Editing a helical minibinder against an NLP/P60 protein

The target is an NLP/P60 protein from Bacteroidota, possibly a single domain of it, and the starting design is a 67-residue minibinder with three helices. Every structure here is modeled and every effect on binding is a prediction, with nothing measured.

Target sequence: MPLNVYNQQAVDQIISKRELVLQNAEKYLGLRYRSKVEKAIFDCSGFVKYILAKVDTRVTRSSVTQIHDGKRVKEVKDARPGDIIVFKGRNQHNNRPGHVGLVHHFQNDTLYFIHSSVSKGITIDHLYEPYYKNRFLQIRDVIGTE

Starting design: DIYDRMDRLFERAKRVLPPREYRKFLRRADRVFSKLERDEISDRQFRRRVKRIRKFYRKLKRETRRQ

Co-folded model of the target and the binder:
Amino acid sequence: MPLNVYNQQAVDQIISKRELVLQNAEKYLGLRYRSKVEKAIFDCSGFVKYILAKVDTRVTRSSVTQIHDGKRVKEVKDARPGDIIVFKGRNQHNNRPGHVGLVHHFQNDTLYFIHSSVSKGITIDHLYEPYYKNRFLQIRDVIGTE
Amino acid sequence: DIYDRMDRLFERAKRVLPPREYRKFLRRADRVFSKLERDEISDRQFRRRVKRIRKFYRKLKRETRRQ
């Protein structure tokens, strides 16, 4: 059945906030900071807040408080696109949140997340890389059912 | 550790305070941690502001009990 104006409107209405989060976040893949202002806006937690704001989802600004936004996702397998994934900082023996990203997708039972990395800019990484695996803290559902 | 104490306070505040008061508390704490993350305050200033966050929690808790 070919799409027409009514079908396109219905399809647009079905597109979830979670898909819009991914679409908006993906626009920035590969972006690296060029100025101090861009660096201040696009640190890890700022990027999360910025993208979620585009779908009218308000979260706090710091990684330390973002672990307290929304509801905890009890199991990694229950994470959904647009959930916040929270990690420790550089010192993995310190449980203080220091890094965050947005859940992107699963591939072969591996969770992928999009985030603002200091070394790589806006990029997608996966949870079972040793660095992120050893620093994982929580996943937070800030969008809900929509 | 000061963060460990604050983490326990966040969890307690979520259980004890009504949702509106919890959001006020969280927003106040967010301002302080955001400044620390951006290197806008020293460790000494951070420790002082954490004490103010604890006092703010106690104030909100007292106000909730009077209702």
């Amino acid at each position: 059945m070919p799409l027409n104006v009514y079908n396109q409107q219905a399809v647009d209405q079905i597109i979830s906030k979670r898909e819009l989060v991914l679409q908006n976040a993906e626009k920035y893949l590969g972006l690296r900071y060029r100025s101090k202002v861009e660096k201040a806006i696009f640190d890890c937690s700022g990027f999360v807040k910025y993208i979620l704001a585009k779908v009218d989802t308000r979260v706090t600004r710091s990684s330390v408080t973002q672990i307290h936004d929304g509801k905890r996702v009890k199991e990694v397998k229950d994470a959904r696109p647009g959930d916040i994934i929270v990690f420790k900082g550089r010192n993995q023996h310190n449980n203080r949140p220091g890094h965050v990203g947005l859940v992107h997708h699963f591939q072969n039972d591996t969770l992928y997340f999009i985030h603002s990395s200091v070394s790589k800019g806006i990029t997608i990484d996966h949870l079972y890389e040793p660095y992120y695996k050893n620093r994982f803290l929580q996943i937070r559902d800030v969008i809900g059912t929509e | 550790d000061i963060y460990d104490r604050m983490d326990r306070l966040f969890e307690r505040a979520k259980r004890v305070l009504p949702p509106r008061e919890y959001r006020k508390f969280l927003r106040r704490a967010d301002r302080v941690f955001s400044k620390l993350e951006r290197d806008e305050i020293s460790d000494r200033q951070f420790r002082r502001r954490v004490k103010r966050i604890r006092k703010f929690y106690r104030k909100l808790k007292r106000e909730t009990r009077r209702q």

The binder meets the target with its first two helices. Helix 1 places Y3 against the target's V64 and its loop residues N95 to P97, and F10 against the target's H68. Helix 2 runs along the target's T60 to H68, presenting L26, D30, F33 and E37. Each round edits the best design so far, called the template, and is judged against it. Edited positions always belong to the binder.

Round 1 makes F33L in helix 2, where the phenylalanine rests on the target's V64. With F33L, the binder is expected to bind less tightly, and the template stays. The model cannot place the variant with confidence, so there are no new contacts to read. Leucine is also hydrophobic, but it may cover the valine less well than a broad ring does.

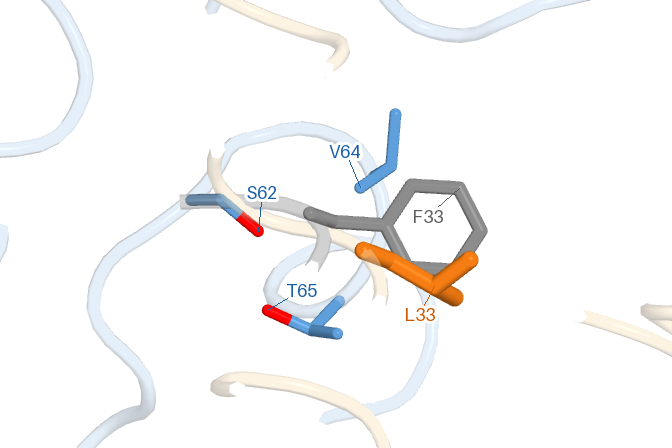
F33L is shown with the old side chain in gray, the new one in orange, and the target's S62, V64 and T65 in blue. In every panel, a dashed line is a polar contact in that particular model; some don't hold up in repeat predictions, and the text doesn't count them.

Round 2 makes S34R, replacing a serine that only grazes the target's R61 and S62. It would seem that S34R leaves affinity for the target lower, and the edit is dropped. No reliable bound structure emerges. A long, positive side chain beside R61 plausibly brings both crowding and charge repulsion.

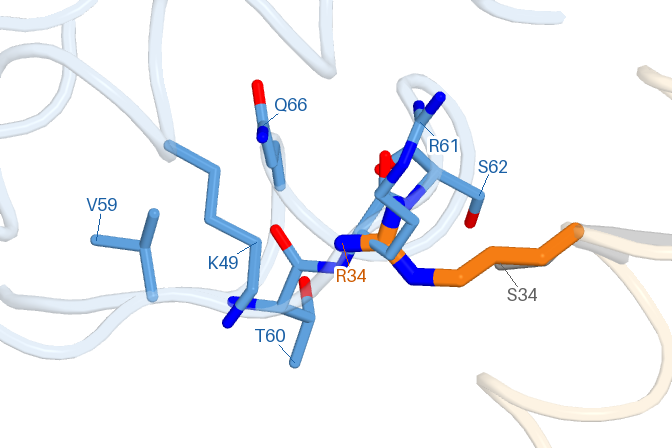
S34R, overlaid on the earlier design's pose, is shown near the target's T60, R61, S62 and Q66.

Round 3 combines F10S, D30T and F33M. F10 lies on the target's H68 and F33 on V64. D30 sits against T60, R61 and T65, hydrogen bonding to S62, T65 and the backbone of R61 and S62. Next to the template, this variant is predicted to bind worse, and it is set aside. Its placement is uncertain. Losing two rings and a well-connected carboxylate could each matter, but their effects cannot be separated here.

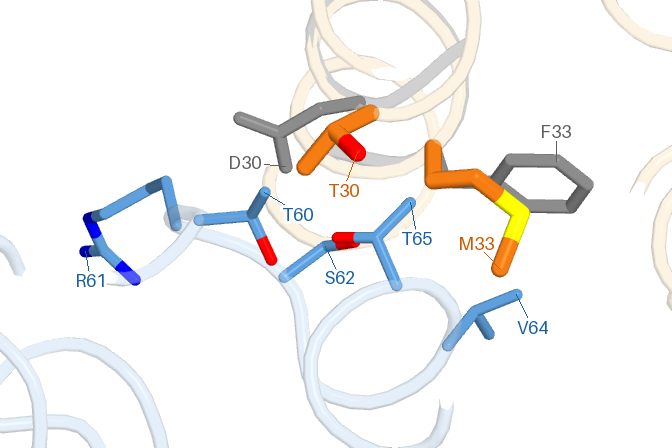
D30T and F33M, overlaid on the earlier pose, are shown with the target's T60, R61, S62, V64 and T65.

Round 4 makes D30E alone, changing the aspartate that hydrogen bonds to the target's R61, S62 and T65. If D30E is made, binding is likely to be poorer, so D30 stays. The model finds no dependable pose. Glutamate keeps the charge and adds one methylene, which suggests that reach matters: hydrogen bonds to a backbone leave little room to shift the carboxylate.

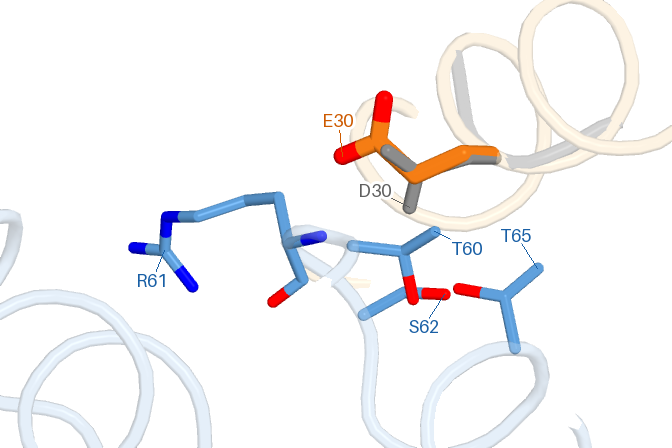
D30E, overlaid on the earlier pose, is shown beside the target's T60, R61, S62 and T65.

Round 5 makes L26N, where the leucine nestles among the target's T60, T65 and H68. With L26N, the binder is expected to bind less tightly, and leucine is kept. How the variant would sit is unclear. Threonine methyl groups and a histidine ring offer nonpolar surface, and an amide buried against them would probably shed water without gaining good partners.

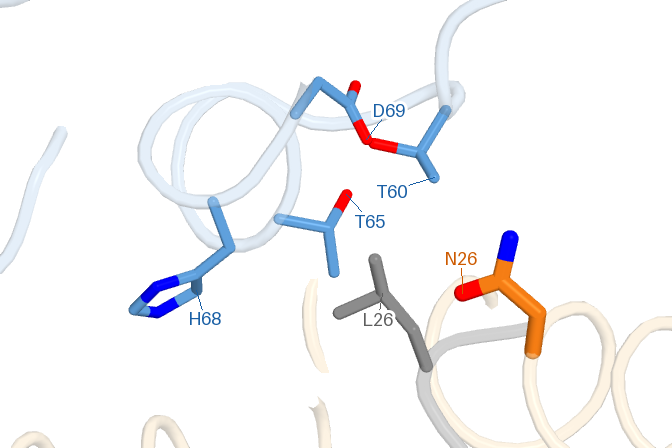
L26N is shown with the target's T60, T65, H68 and D69.

Round 6 combines Y3I, F10S and E37S. Y3 touches the target's V64 and N95 to P97, and F10 touches H68. E37 lies against S62 and hydrogen bonds to S63 and the backbone of S63 and V64. It would seem that these edits leave affinity lower, and none is kept. The modeled complex is too uncertain to interpret. All three side chains shrink, so contact may be lost in several places, with no one edit clearly responsible.

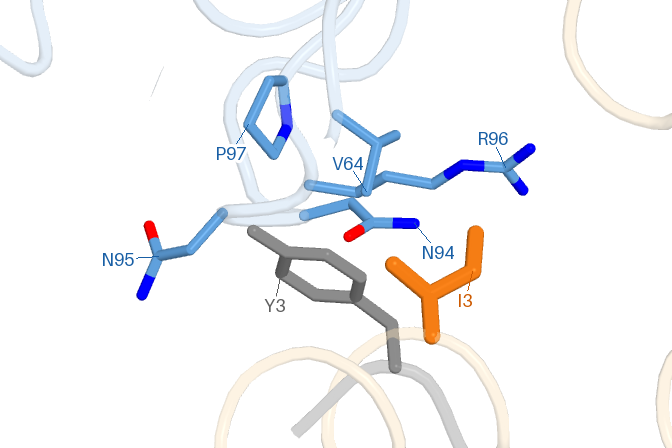
Y3I, overlaid on the earlier pose, is shown with the target's V64, N94, N95, R96 and P97.

Round 7 makes Y22M, at a tyrosine that just brushes the target's H68. Next to the template, the Y22M variant is predicted to bind worse, so it is discarded. It has no trustworthy pose, and so faint an original contact does little to explain the result. A rigid ring may support this edge of the interface better than a flexible chain.

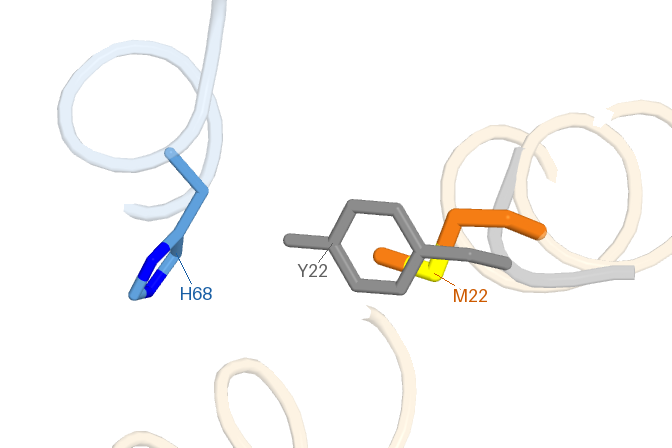
Y22M is shown beside the target's H68.

Round 8 makes K14E in helix 1, where the lysine lies close to the target's R140. If K14E is made, binding is likely to be better, and this variant becomes the template. The glutamate makes only light contact with the target's G70 and R140. The probable benefit is electrostatic, since a positive charge facing an arginine becomes a negative one, and charges interact without close packing.

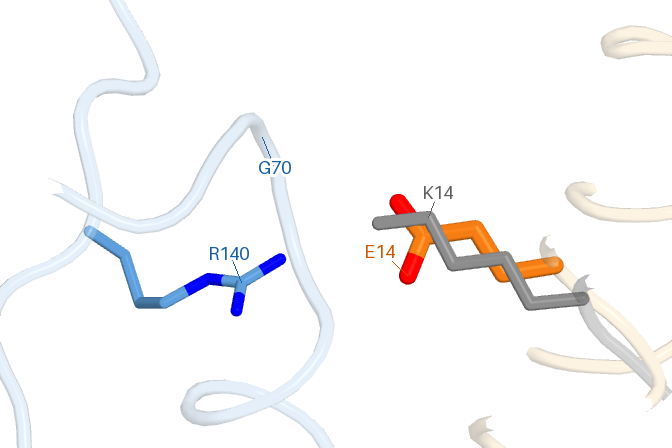
K14E is shown with the target's G70 and R140.

Round 9 combines F10H, F33N and E37I. The two phenylalanines cover the target's H68 and V64, while E37 touches S62 and hydrogen bonds to S63. With these edits, the binder is expected to bind much less tightly, and the template is unchanged. The model cannot settle on a bound arrangement. Two nonpolar contacts turn polar and a hydrogen bonding group turns nonpolar, so any or all could be mismatched.

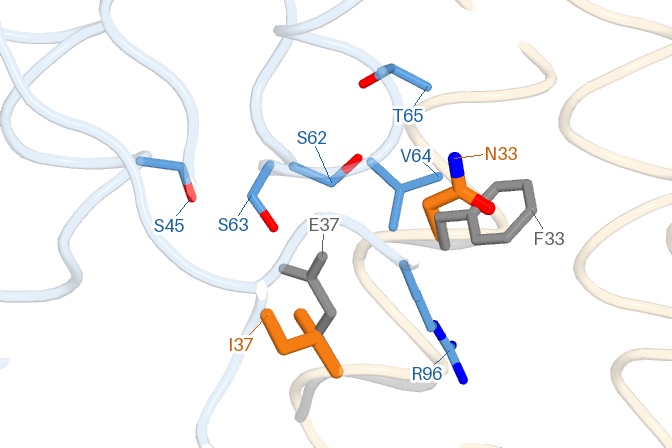
E37I and F33N, overlaid on the earlier pose, are shown with the target's S62, S63, V64, T65 and R96.

Round 10 makes F10A by itself, at the ring that lies on the target's H68. It would seem that F10A leaves affinity far lower, and F10 is retained. No convincing pose is found. In this template, a lone methyl group probably leaves a gap where the ring covered the histidine.

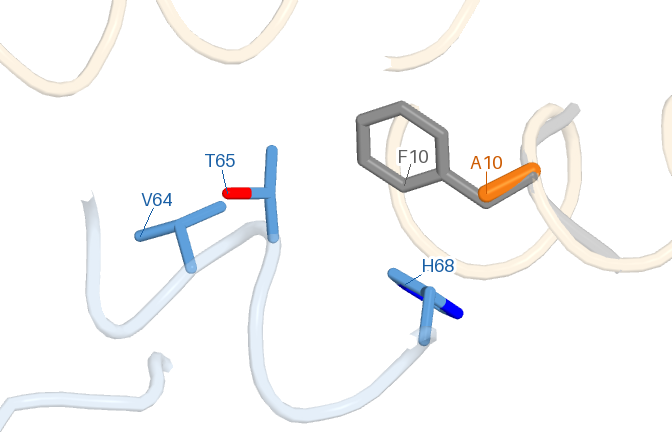
F10A is shown with the target's V64, T65 and H68.

Round 11 makes R38A in helix 2, where the arginine sits near the target's R61. Next to the template, the R38A variant is predicted to bind better, and it takes over, carrying K14E with it. The alanine has no lasting contact with the target. The gain likely comes from removing repulsion between two arginines, showing that an edit can help without adding a contact.

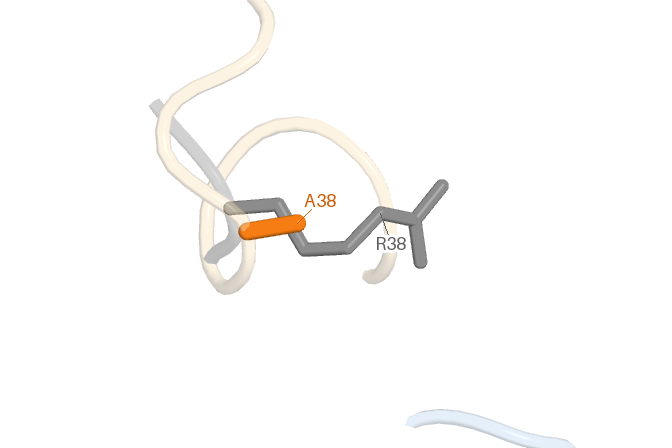
R38A is shown with no target residue close enough to be drawn.

Round 12 makes F10L, again changing the phenylalanine on the target's H68. If F10L is made, binding is likely to be much poorer, so the template stands. The variant cannot be positioned reliably. Leucine keeps much of the nonpolar bulk, which suggests that in these surroundings the size and flat shape of the ring count as well.

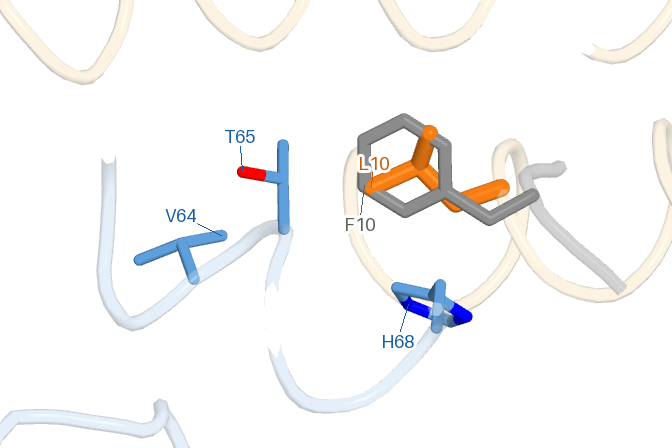
F10L is shown with the target's V64, T65 and H68.

Round 13 makes D4Q, at a helix 1 aspartate with no persistent target contact. With D4Q, the binder is expected to bind about as tightly, and the edit is not adopted. The glutamine finds no steady partner either, which fits the lack of effect. Elsewhere, the binder's E37 loses a hydrogen bond to the target's S63, at no evident cost.

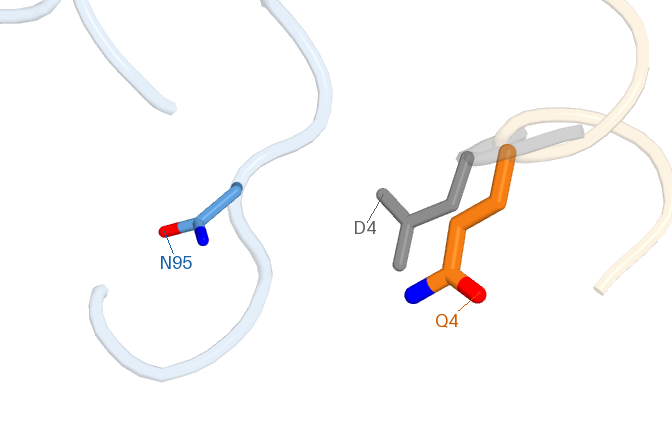
D4Q is shown near the target's N95.

Round 14 makes S34T, at the serine that skims the target's R61 and S62. It would seem that S34T leaves affinity higher, and it joins K14E and R38A in the template. The threonine now packs against R61. Its extra methyl group probably fills a small space beside that residue, without the length and positive charge that arginine brought in round 2.

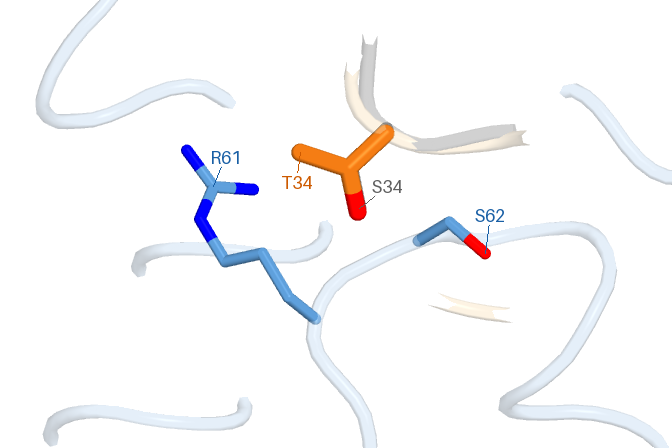
S34T is shown with the target's R61 and S62.

Round 15 combines D7L, E11N and Y22F. D7 hydrogen bonds to the target's H68, E11 has no regular contact, and Y22 only grazes H68. Next to the template, this variant is predicted to bind far better, and all three edits are carried forward. L7 packs against the target's V64 and R96, F22 settles onto H68, and N11 touches H68 lightly.

Unedited binder residues change partners too. D4 gains a salt bridge to R96, while E14 gains one to R140 and a hydrogen bond to H68. Y3 loses contact with V64 and P97, and D30 loses a hydrogen bond to S62. Helix 1 may have seated itself differently, with more nonpolar packing and better charge pairing, but the credit belongs to the edits as a group.

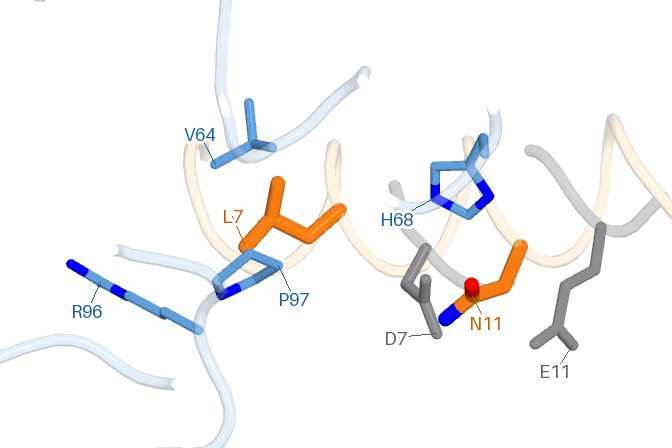
D7L and E11N are shown with the target's V64, H68, R96 and P97.

Round 16 combines F10A, A29L and I53V. F10 now lies on the target's T65 and H68, while neither A29 in helix 2 nor I53 in helix 3 holds a target contact. If these edits are made, binding is likely to be comparable, and the template stays. A10 still touches H68, L29 reaches T65, and V53 remains out of contact. The contrast with round 10 suggests that context matters. L29 may replace some of the lost packing, or the edits adopted since then may make the ring less necessary; this round cannot tell which.

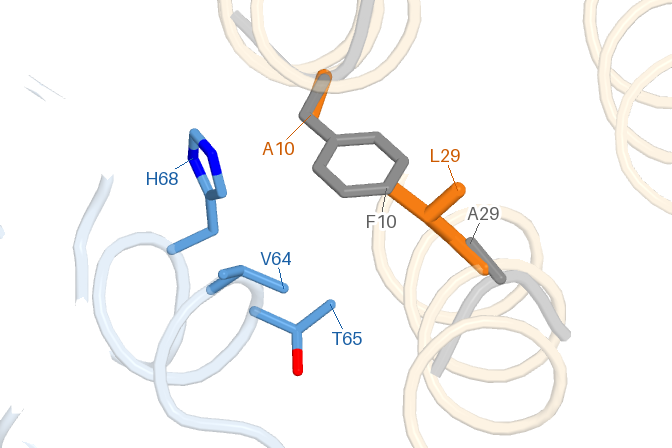
F10A and A29L are shown with the target's V64, T65 and H68.

The best design is the template from round 15, carrying D7L, E11N, K14E, Y22F, S34T and R38A. It is predicted to bind far better than the start, and its interface is modeled with confidence.

Final design: DIYDRMLRLFNRAERVLPPREFRKFLRRADRVFTKLEADEISDRQFRRRVKRIRKFYRKLKRETRRQ

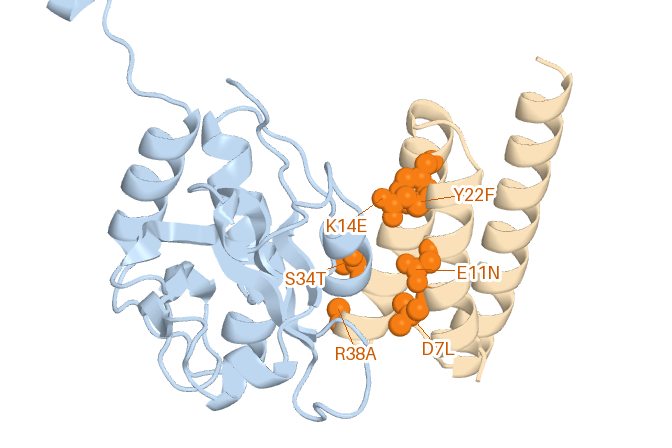
The whole final complex is shown with the target in pale blue, the binder in pale orange, and side chains that differ from the start as orange spheres.

The predictions favor a binder that covers the target's helical V64, T65 and H68 with nonpolar side chains. L7 and F33 meet V64, F10 and L26 meet T65 and H68, and F22 adds to the cover on H68. Rings are preferred at positions 10, 22 and 33, although alanine at 10 is tolerated in one later combination. Along the target's T60 to S62 loop, the models favor the short aspartate at 30 for its backbone hydrogen bonds and a compact threonine at 34 against R61, with E37 hydrogen bonding to S62.

Around this core, the target presents arginines. The final model pairs D1 and D4 with R96, on which Y3 and L7 also pack, and E14 with R140, while a neutral alanine at 38 is favored near R61. The predictions argue against positive charge at 14, 34 or 38, a polar residue at 26, a longer acid at 30, and replacing an interface ring with nothing to make up its packing.